# A nanobody against a HicB family antitoxin

The target, a type II toxin-antitoxin system HicB family antitoxin from a Verrucomicrobiales bacterium: MNTPHYHINIFWSAEEDCFIAEIPDLKHCTGQGDTPEEALTDVMEAQDTWIVACLSAGEPLPDPEYSAPVEA

The starting nanobody (VHH): EVQLVESGGGQVETGGSLRLSCQASGSTIIPSVMAWFRQRPGKEREFVATISSSTGKTTYGSSVKGRFTISRDNAKSTVYLQMNSLKPEDTAVYYCYAIENGVQSWGQGTQVTVSS

Modelled complex:
Amino acid sequence: MNTPHYHINIFWSAEEDCFIAEIPDLKHCTGQGDTPEEALTDVMEAQDTWIVACLSAGEPLPDPEYSAPVEA
Amino acid sequence: EVQLVESGGGQVETGGSLRLSCQASGSTIIPSVMAWFRQRPGKEREFVATISSSTGKTTYGSSVKGRFTISRDNAKSTVYLQMNSLKPEDTAVYYCYAIENGVQSWGQGTQVTVSS
Repeated sequence: MNTPHYHINIFWSAEEDCFIAEIPDLKHCTGQGDTPEEALTDVMEAQDTWIVACLSAGEPLPDPEYSAPVEA
Repeated sequence: EVQLVESGGGQVETGGSLRLSCQASGSTIIPSVMAWFRQRPGKEREFVATISSSTGKTTYGSSVKGRFTISRDNAKSTVYLQMNSLKPEDTAVYYCYAIENGVQSWGQGTQVTVSS
């Protein structure tokens, strides 16, 4: 199974006092860290776990359909 | 991507045990998740067990839970599958699997045959 190229959002959360990373096409696939790099590392591990869960259930990975908002 | 080499397959009688090994090479780090899958004759490849490198958390397919144990040895970059109480239904080619940052790797497989 080929891993699609998913969009990744990384942002500062004042509420959590840390960086949050998320992959919108993968439900509940998030990570966090004190730096953007740490949040990215964490969400990439979450992505790997998400992919394995799909494989173990015999389900296909979602298509990467998320697009960042376009400001015209 | 890592290269994966399985070993430890063979023939065993029902009720017997085998231990499979999978050594990862081509990188100095342990992949994020390592797993075993198997392909029974005439069937699609199916999940057997996983282990997370960061947490050590393991999960198992329902047909093997309680009989199989996945473990790892980080110093050897190796993952193991201890298979106990083997049944003829466990006859399959067993594949090692690894993933790191979305890059998946599969081994070539090792045959396990459980005779009645």

Numbering runs sequentially along each chain, with no antibody scheme. The site is a helical face of the target running from Leu40 to Ser56, plus Thr3 in a nearby loop. Target Asp48 lies in the middle, hydrogen bonded to Ser32 of the binder's CDR1 and to the CDR3 backbone. Target Met44 and Glu45 lie to one side, and the nonpolar Ile51, Val52 and Leu55 to the other.

All structures and binding outcomes here are computed predictions, not measurements. Each mutant is compared with its parent, the best design up to that point.

## The middle of the helix and its flanks

With Val33→Ile + Ser54→Ala + Ile99→Met, predicted affinity falls sharply. In the parent, Val33 of CDR1 rests against target Asp48 and Val52, Ile99 of CDR3 lies against target Asp48 and Ile51, and Ser54 of CDR2 only grazes target Glu45. The mutant has no reliable placement, so its contacts cannot be read. Reshaping two close-fitting side chains may spoil the fit, but no single change can be blamed.

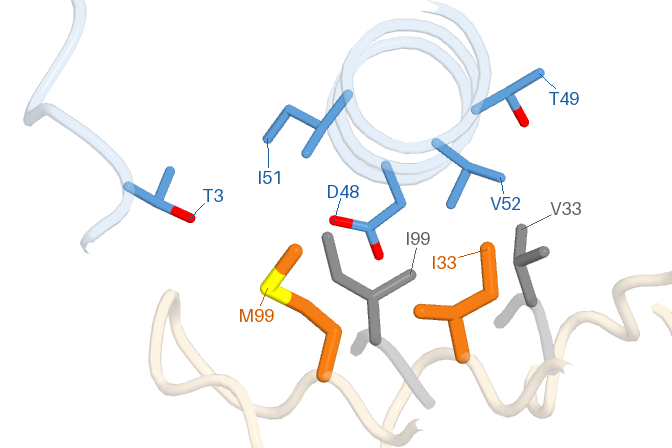
Ile99→Met and Val33→Ile, with old side chains in gray, new ones in orange, and target residues including Asp48, Ile51 and Val52 in blue. The close-ups each come from a single predicted structure, whose polar contacts are dashed; the discussion ignores those that don't recur across predictions.

Ser32→Gly + Ile99→Met + Gly102→Ala also brings a large fall in predicted affinity. The mutant gives up the serine hydroxyl that bonds to target Asp48, and adds a methyl at CDR3 position 102, whose backbone bonds to target Thr3 and Asp48. No dependable complex emerges. Met99 is common to both mutants so far, which makes it a suspect, though it is not tested alone.

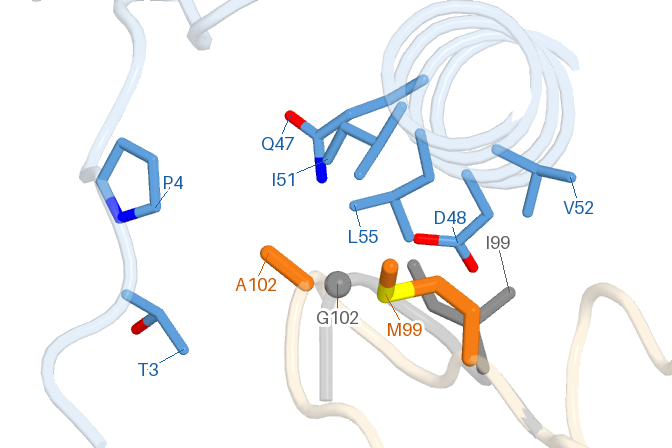
Gly102→Ala and Ile99→Met near target Thr3, Asp48 and Ile51.

For Thr50→Met + Tyr97→Leu + Gly102→Arg, predicted affinity holds about level. Met50 in CDR2 keeps the threonine's contact with target Val52 and adds Thr49. Arg102 preserves the backbone bonds, lies along target Thr3, His5, Gln47 and Ile51, and hydrogen bonds to His5 and the Pro4 backbone, so this position need not be glycine. In CDR3, however, Leu97 only brushes target Val52 and Leu55, which the tyrosine covered. Target Val52 also loses binder Val33 and picks up the framework's Phe37 and Phe47. Gains and losses plausibly cancel, and the parent stays.

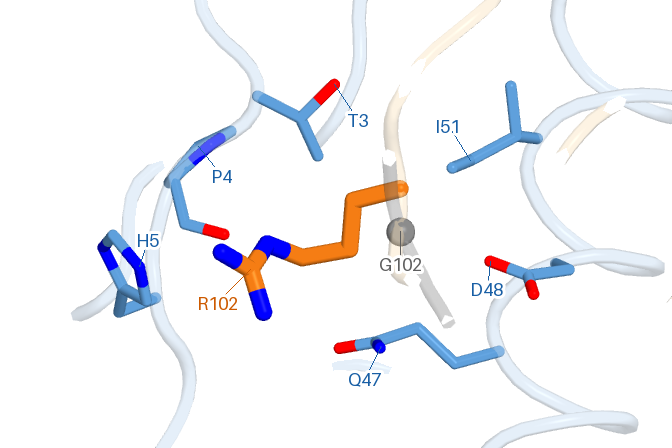
Gly102→Arg with target Thr3, Pro4, His5, Gln47, Asp48 and Ile51.

Ser32→Tyr + Ser54→Asn + Tyr97→Thr makes predicted affinity fall steeply. A bulky ring replaces the small hydrogen bond donor at target Asp48, while the ring over target Val52 and Leu55 shrinks to a threonine. Crowding at one spot and lost cover at the other are both reasonable guesses, but the mutant's position is too uncertain to tell.

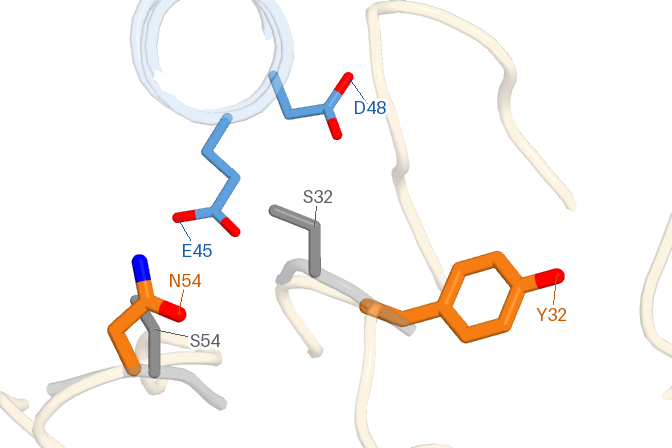
Ser32→Tyr and Ser54→Asn laid onto the parent's pose, beside target Glu45 and Asp48.

Ser54→Lys on its own leaves predicted affinity essentially unchanged. Where the serine hardly reached target Glu45, the lysine lies against it and forms a salt bridge with target Asp42. The charge suits this acidic patch, but a peripheral salt bridge often repays little more than the cost of desolvating and ordering the side chain, which may be the case here. The change is not kept.

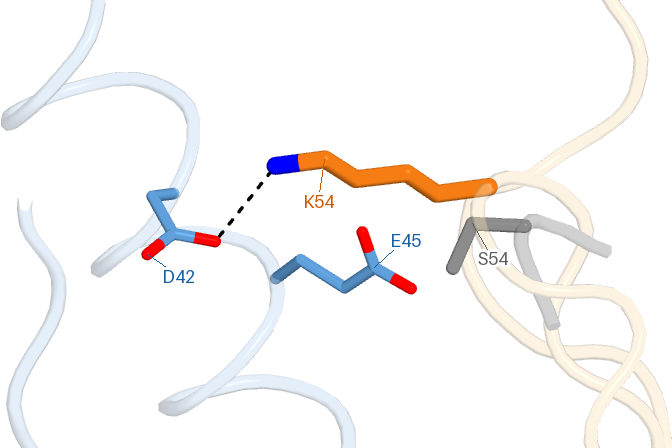
Ser54→Lys beside target Asp42 and Glu45.

With Ser54→Thr + Tyr97→Ala + Ile99→Val, predicted affinity falls a long way. Both CDR3 changes remove carbon from side chains that, between them, cover target Ile51, Val52 and Leu55, and the mutant finds no convincing seat. Lost nonpolar burial seems a likelier cause than the conservative change near target Glu45, though the three are not separated.

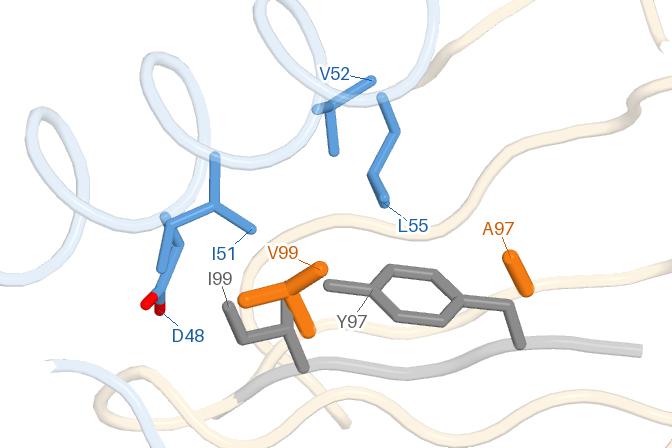
Ile99→Val and Tyr97→Ala facing target Asp48, Ile51, Val52 and Leu55.

## CDR3 and the target's N-terminus

Thr50→Ile + Gly102→Ala + Gln104→Lys gives a large fall in predicted affinity. In the parent, Thr50 touches target Val52, while both the Gly102 backbone and Gln104 hydrogen bond to target Thr3. Lysine replaces a neutral amide with a charge and cannot accept a hydrogen bond. That could matter, but without a trustworthy complex the cause stays open.

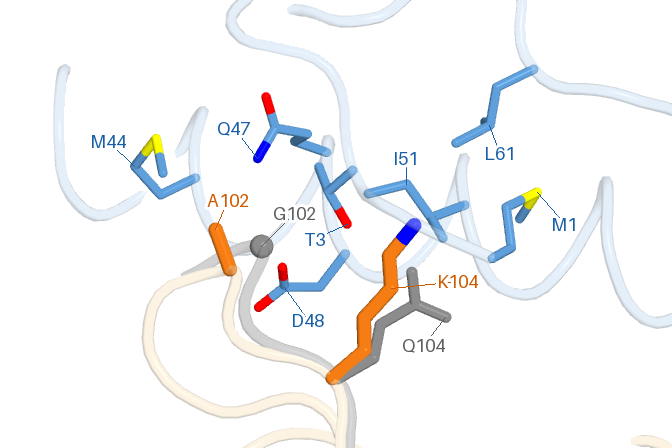
Gly102→Ala and Gln104→Lys laid onto the parent's pose, with target residues including Met1, Thr3, Asp48 and Ile51.

Under Gln104→Glu alone, predicted affinity falls. The hydrogen bond to target Thr3 disappears, leaving the glutamate in glancing contact with target Met1 and Leu55, and binder Thr50 comes away from target Val52. Glutamate has nearly the shape of glutamine, so the likely trouble is the missing amide donor or a charge beside nonpolar residues.

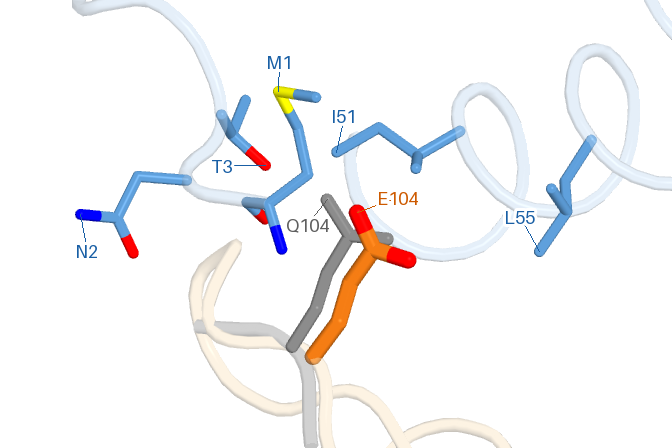
Gln104→Glu near target Met1, Thr3 and Leu55.

When the change is Gln104→Leu, predicted affinity falls heavily. A leucine side chain cannot make the parent's hydrogen bond to target Thr3, and the binder is no longer placed with any certainty. Since an uncharged replacement also fares badly, the polar amide itself appears useful.

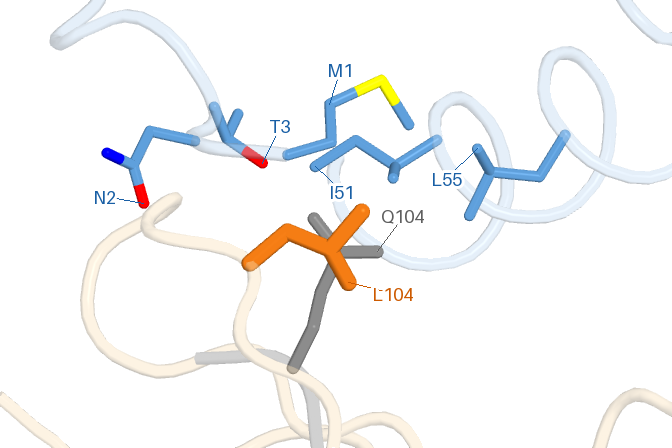
Gln104→Leu with target Met1, Asn2, Thr3, Ile51 and Leu55.

Val33→Leu + Ser54→Thr + Gln104→Glu lowers predicted affinity. Glu104 is already unfavorable alone and could account for the result. The mutant's binding mode is unresolved, so there is no telling how leucine fits in the valine's place against target Asp48 and Val52, or what threonine does near target Glu45.

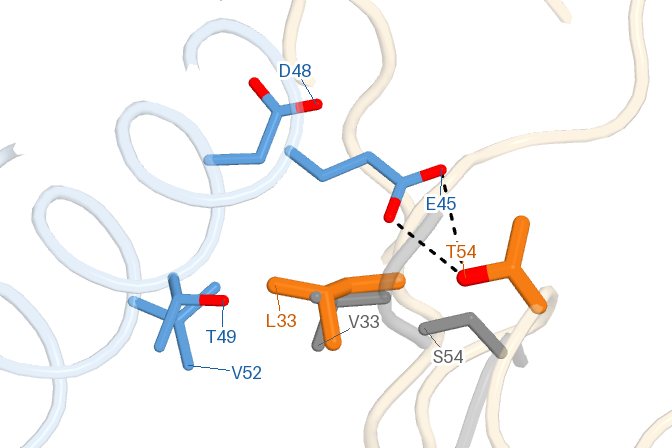
Val33→Leu and Ser54→Thr near target Glu45, Asp48, Thr49 and Val52.

## Along the helix from Leu40 to Leu55

With Asn101→Trp in CDR3, predicted affinity rises. The asparagine leaned on target Met44, whereas the indole spreads across Leu40, Thr41 and Met44, with the backbone bond to target Asp48 intact. Framework Trp106 also settles against target Leu55. The broad ring probably buries nonpolar surface that the small amide left exposed. This mutant becomes the parent.

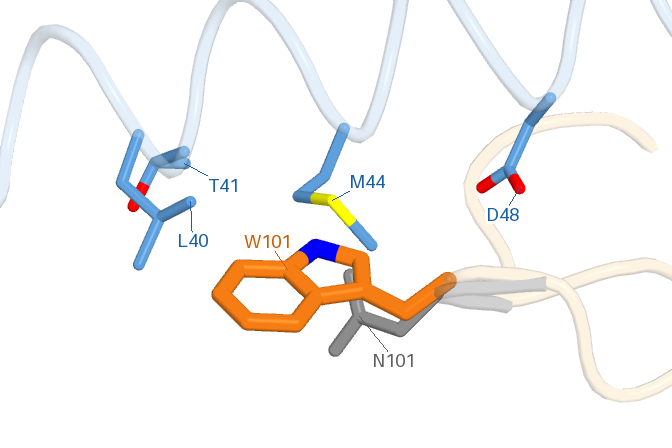
Asn101→Trp with target Leu40, Thr41, Met44 and Asp48.

Tyr97→Gly makes predicted affinity fall drastically. The whole side chain that covered target Val52 and Leu55 is gone, and no well-defined complex remains. This single change shows that position 97 matters in its own right, presumably through packing, although glycine may also loosen the base of CDR3.

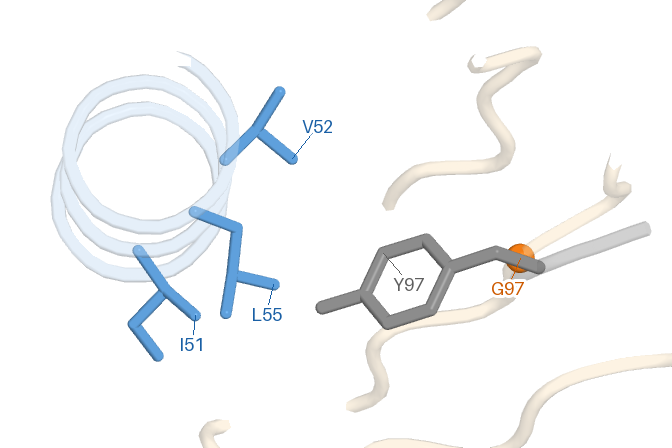
Tyr97→Gly opposite target Ile51, Val52 and Leu55.

After Ser53→Asn, predicted affinity scarcely moves. Neither side chain at this CDR2 position holds a lasting contact with the target, which probably explains the indifference. Binder Val33 regains a contact with target Asp48 seen in the starting design, to no evident benefit, and the parent is retained.

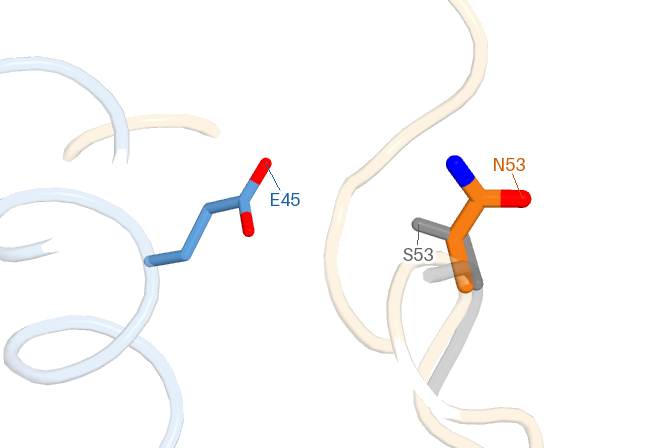
Ser53→Asn shown with target Glu45.

Trp101→Ile produces a fall in predicted affinity. The backbone still bonds to target Asp48, but the contacts with target Leu40, Thr41 and Met44 are lost, as is a bond in the parent between binder Gln104 and the target's Met1 backbone. Hydrophobicity alone seems insufficient here, and the reach and flat face of the indole probably count.

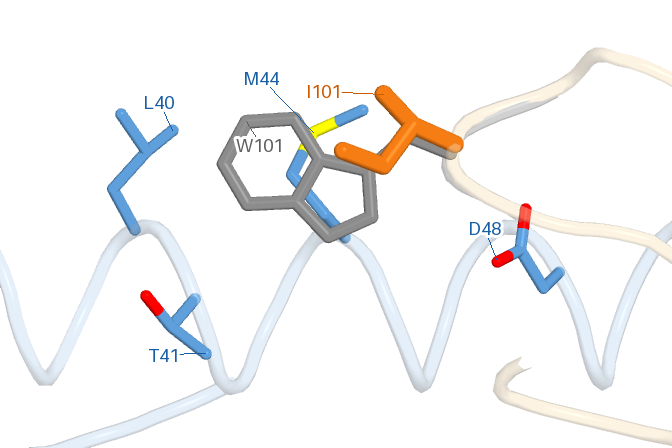
Trp101→Ile with target Leu40, Thr41, Met44 and Asp48.

## Around Glu45 and Asp48

With Ser32→Gly alone, predicted affinity stays about where it was. The hydrogen bond to target Asp48 goes, and the glycine only skims that residue and Glu45. Binder Gln104 and Trp106 lose their contacts with target Met1 and Leu55, respectively, but binder Glu100 also no longer sits close to the like charge of Asp48. Either that relief offsets the losses or the serine's bond is worth little. Ser32 stays in the parent.

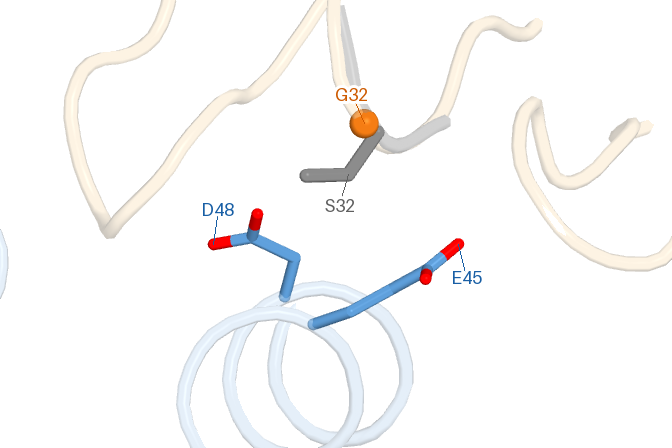
Ser32→Gly beside target Glu45 and Asp48.

For Ser52→Ile + Ser53→Ile + Glu100→Tyr, predicted affinity rises. In CDR2, Ile52 trades the serine's hydrogen bond to target Glu45 for faint contact with Glu45 and Thr49, and Ile53 has no regular partner. In CDR3, neutral Tyr100 lightly touches target Asp48, where the glutamate had brought two negative charges together. Binder Val33 and Phe37 gain contacts with target Asp48 and Ser56, respectively. Relief of repulsion is the simplest reading, but no mutant isolates it. All three changes are carried forward.

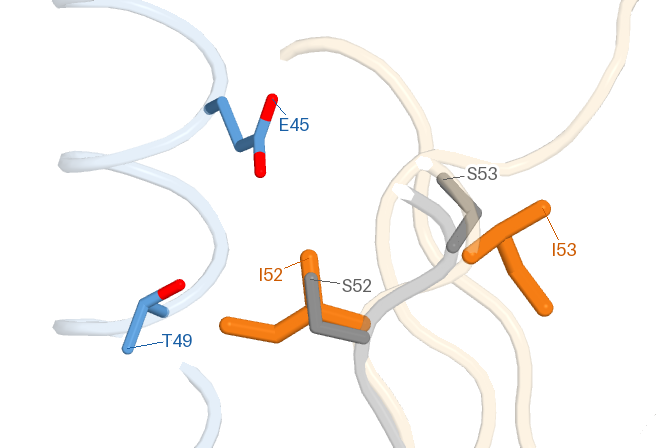
Ser52→Ile and Ser53→Ile near target Glu45 and Thr49.

## The Val52 and Leu55 patch

With Tyr97→Glu, predicted affinity falls far below the parent's. The glutamate loses target Val52 and only just reaches Leu55, which binder Trp106 also leaves. New contacts from binder Ile99 to target Val52 and from binder Gln104 to target Ile51 do not make up for this. A carboxylate probably covers this nonpolar patch poorly and is costly to bury against it.

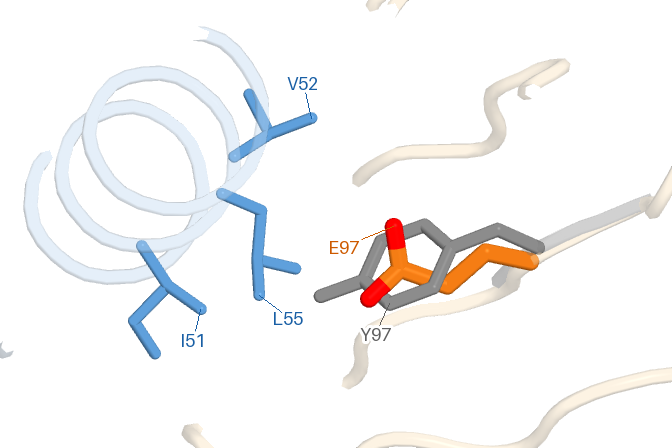
Tyr97→Glu opposite target Ile51, Val52 and Leu55.

## The interface as a whole

The best design carries Ser52→Ile + Ser53→Ile + Glu100→Tyr + Asn101→Trp. Its predicted affinity is far above that of the start, and its interface is modelled with moderate confidence.

Its sequence: EVQLVESGGGQVETGGSLRLSCQASGSTIIPSVMAWFRQRPGKEREFVATIIISTGKTTYGSSVKGRFTISRDNAKSTVYLQMNSLKPEDTAVYYCYAIYWGVQSWGQGTQVTVSS

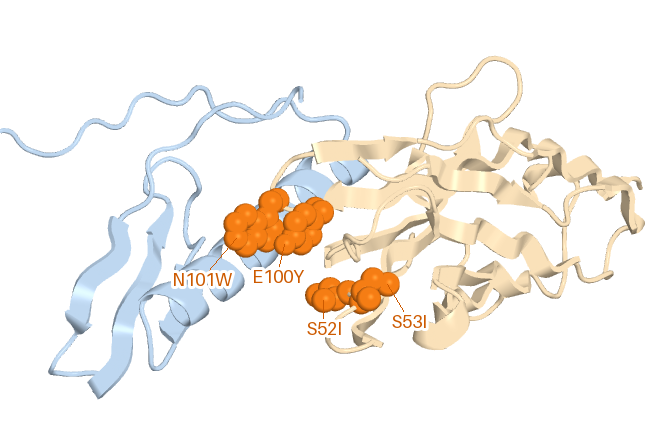
The final complex, with the target in pale blue, the binder in pale orange, and side chains that differ from the start as orange spheres.

The predictions favor a binder with an aromatic ring toward each end of the target helix: tryptophan at 101 over target Leu40 and Met44, and tyrosine at 97 over target Val52 and Leu55. Asparagine and isoleucine do less well at 101. Glycine and glutamate at 97 are very costly, and leucine there breaks even in a mutant that adds contacts elsewhere. Binder Val33, Thr50 and Ile99, with framework Phe37, Phe47 and Trp106, complete the packing. Val33 and Ile99 are best left alone, though the evidence comes only from combined changes.

In the middle, the predictions favor keeping the backbone bonds from binder positions 101 and 102 to target Asp48, and from 102 to target Thr3, probably with a neutral residue at 100. Glutamine is preferred to glutamate or leucine at 104, even though it has no firm contact in the final model. Binder positions 32, 53 and 54 each tolerate the single change tried, and an added salt bridge at the rim brings no clear gain. The main things to avoid are stripping cover from the target's nonpolar patches and placing an acidic side chain against them or, more tentatively, beside its Asp48.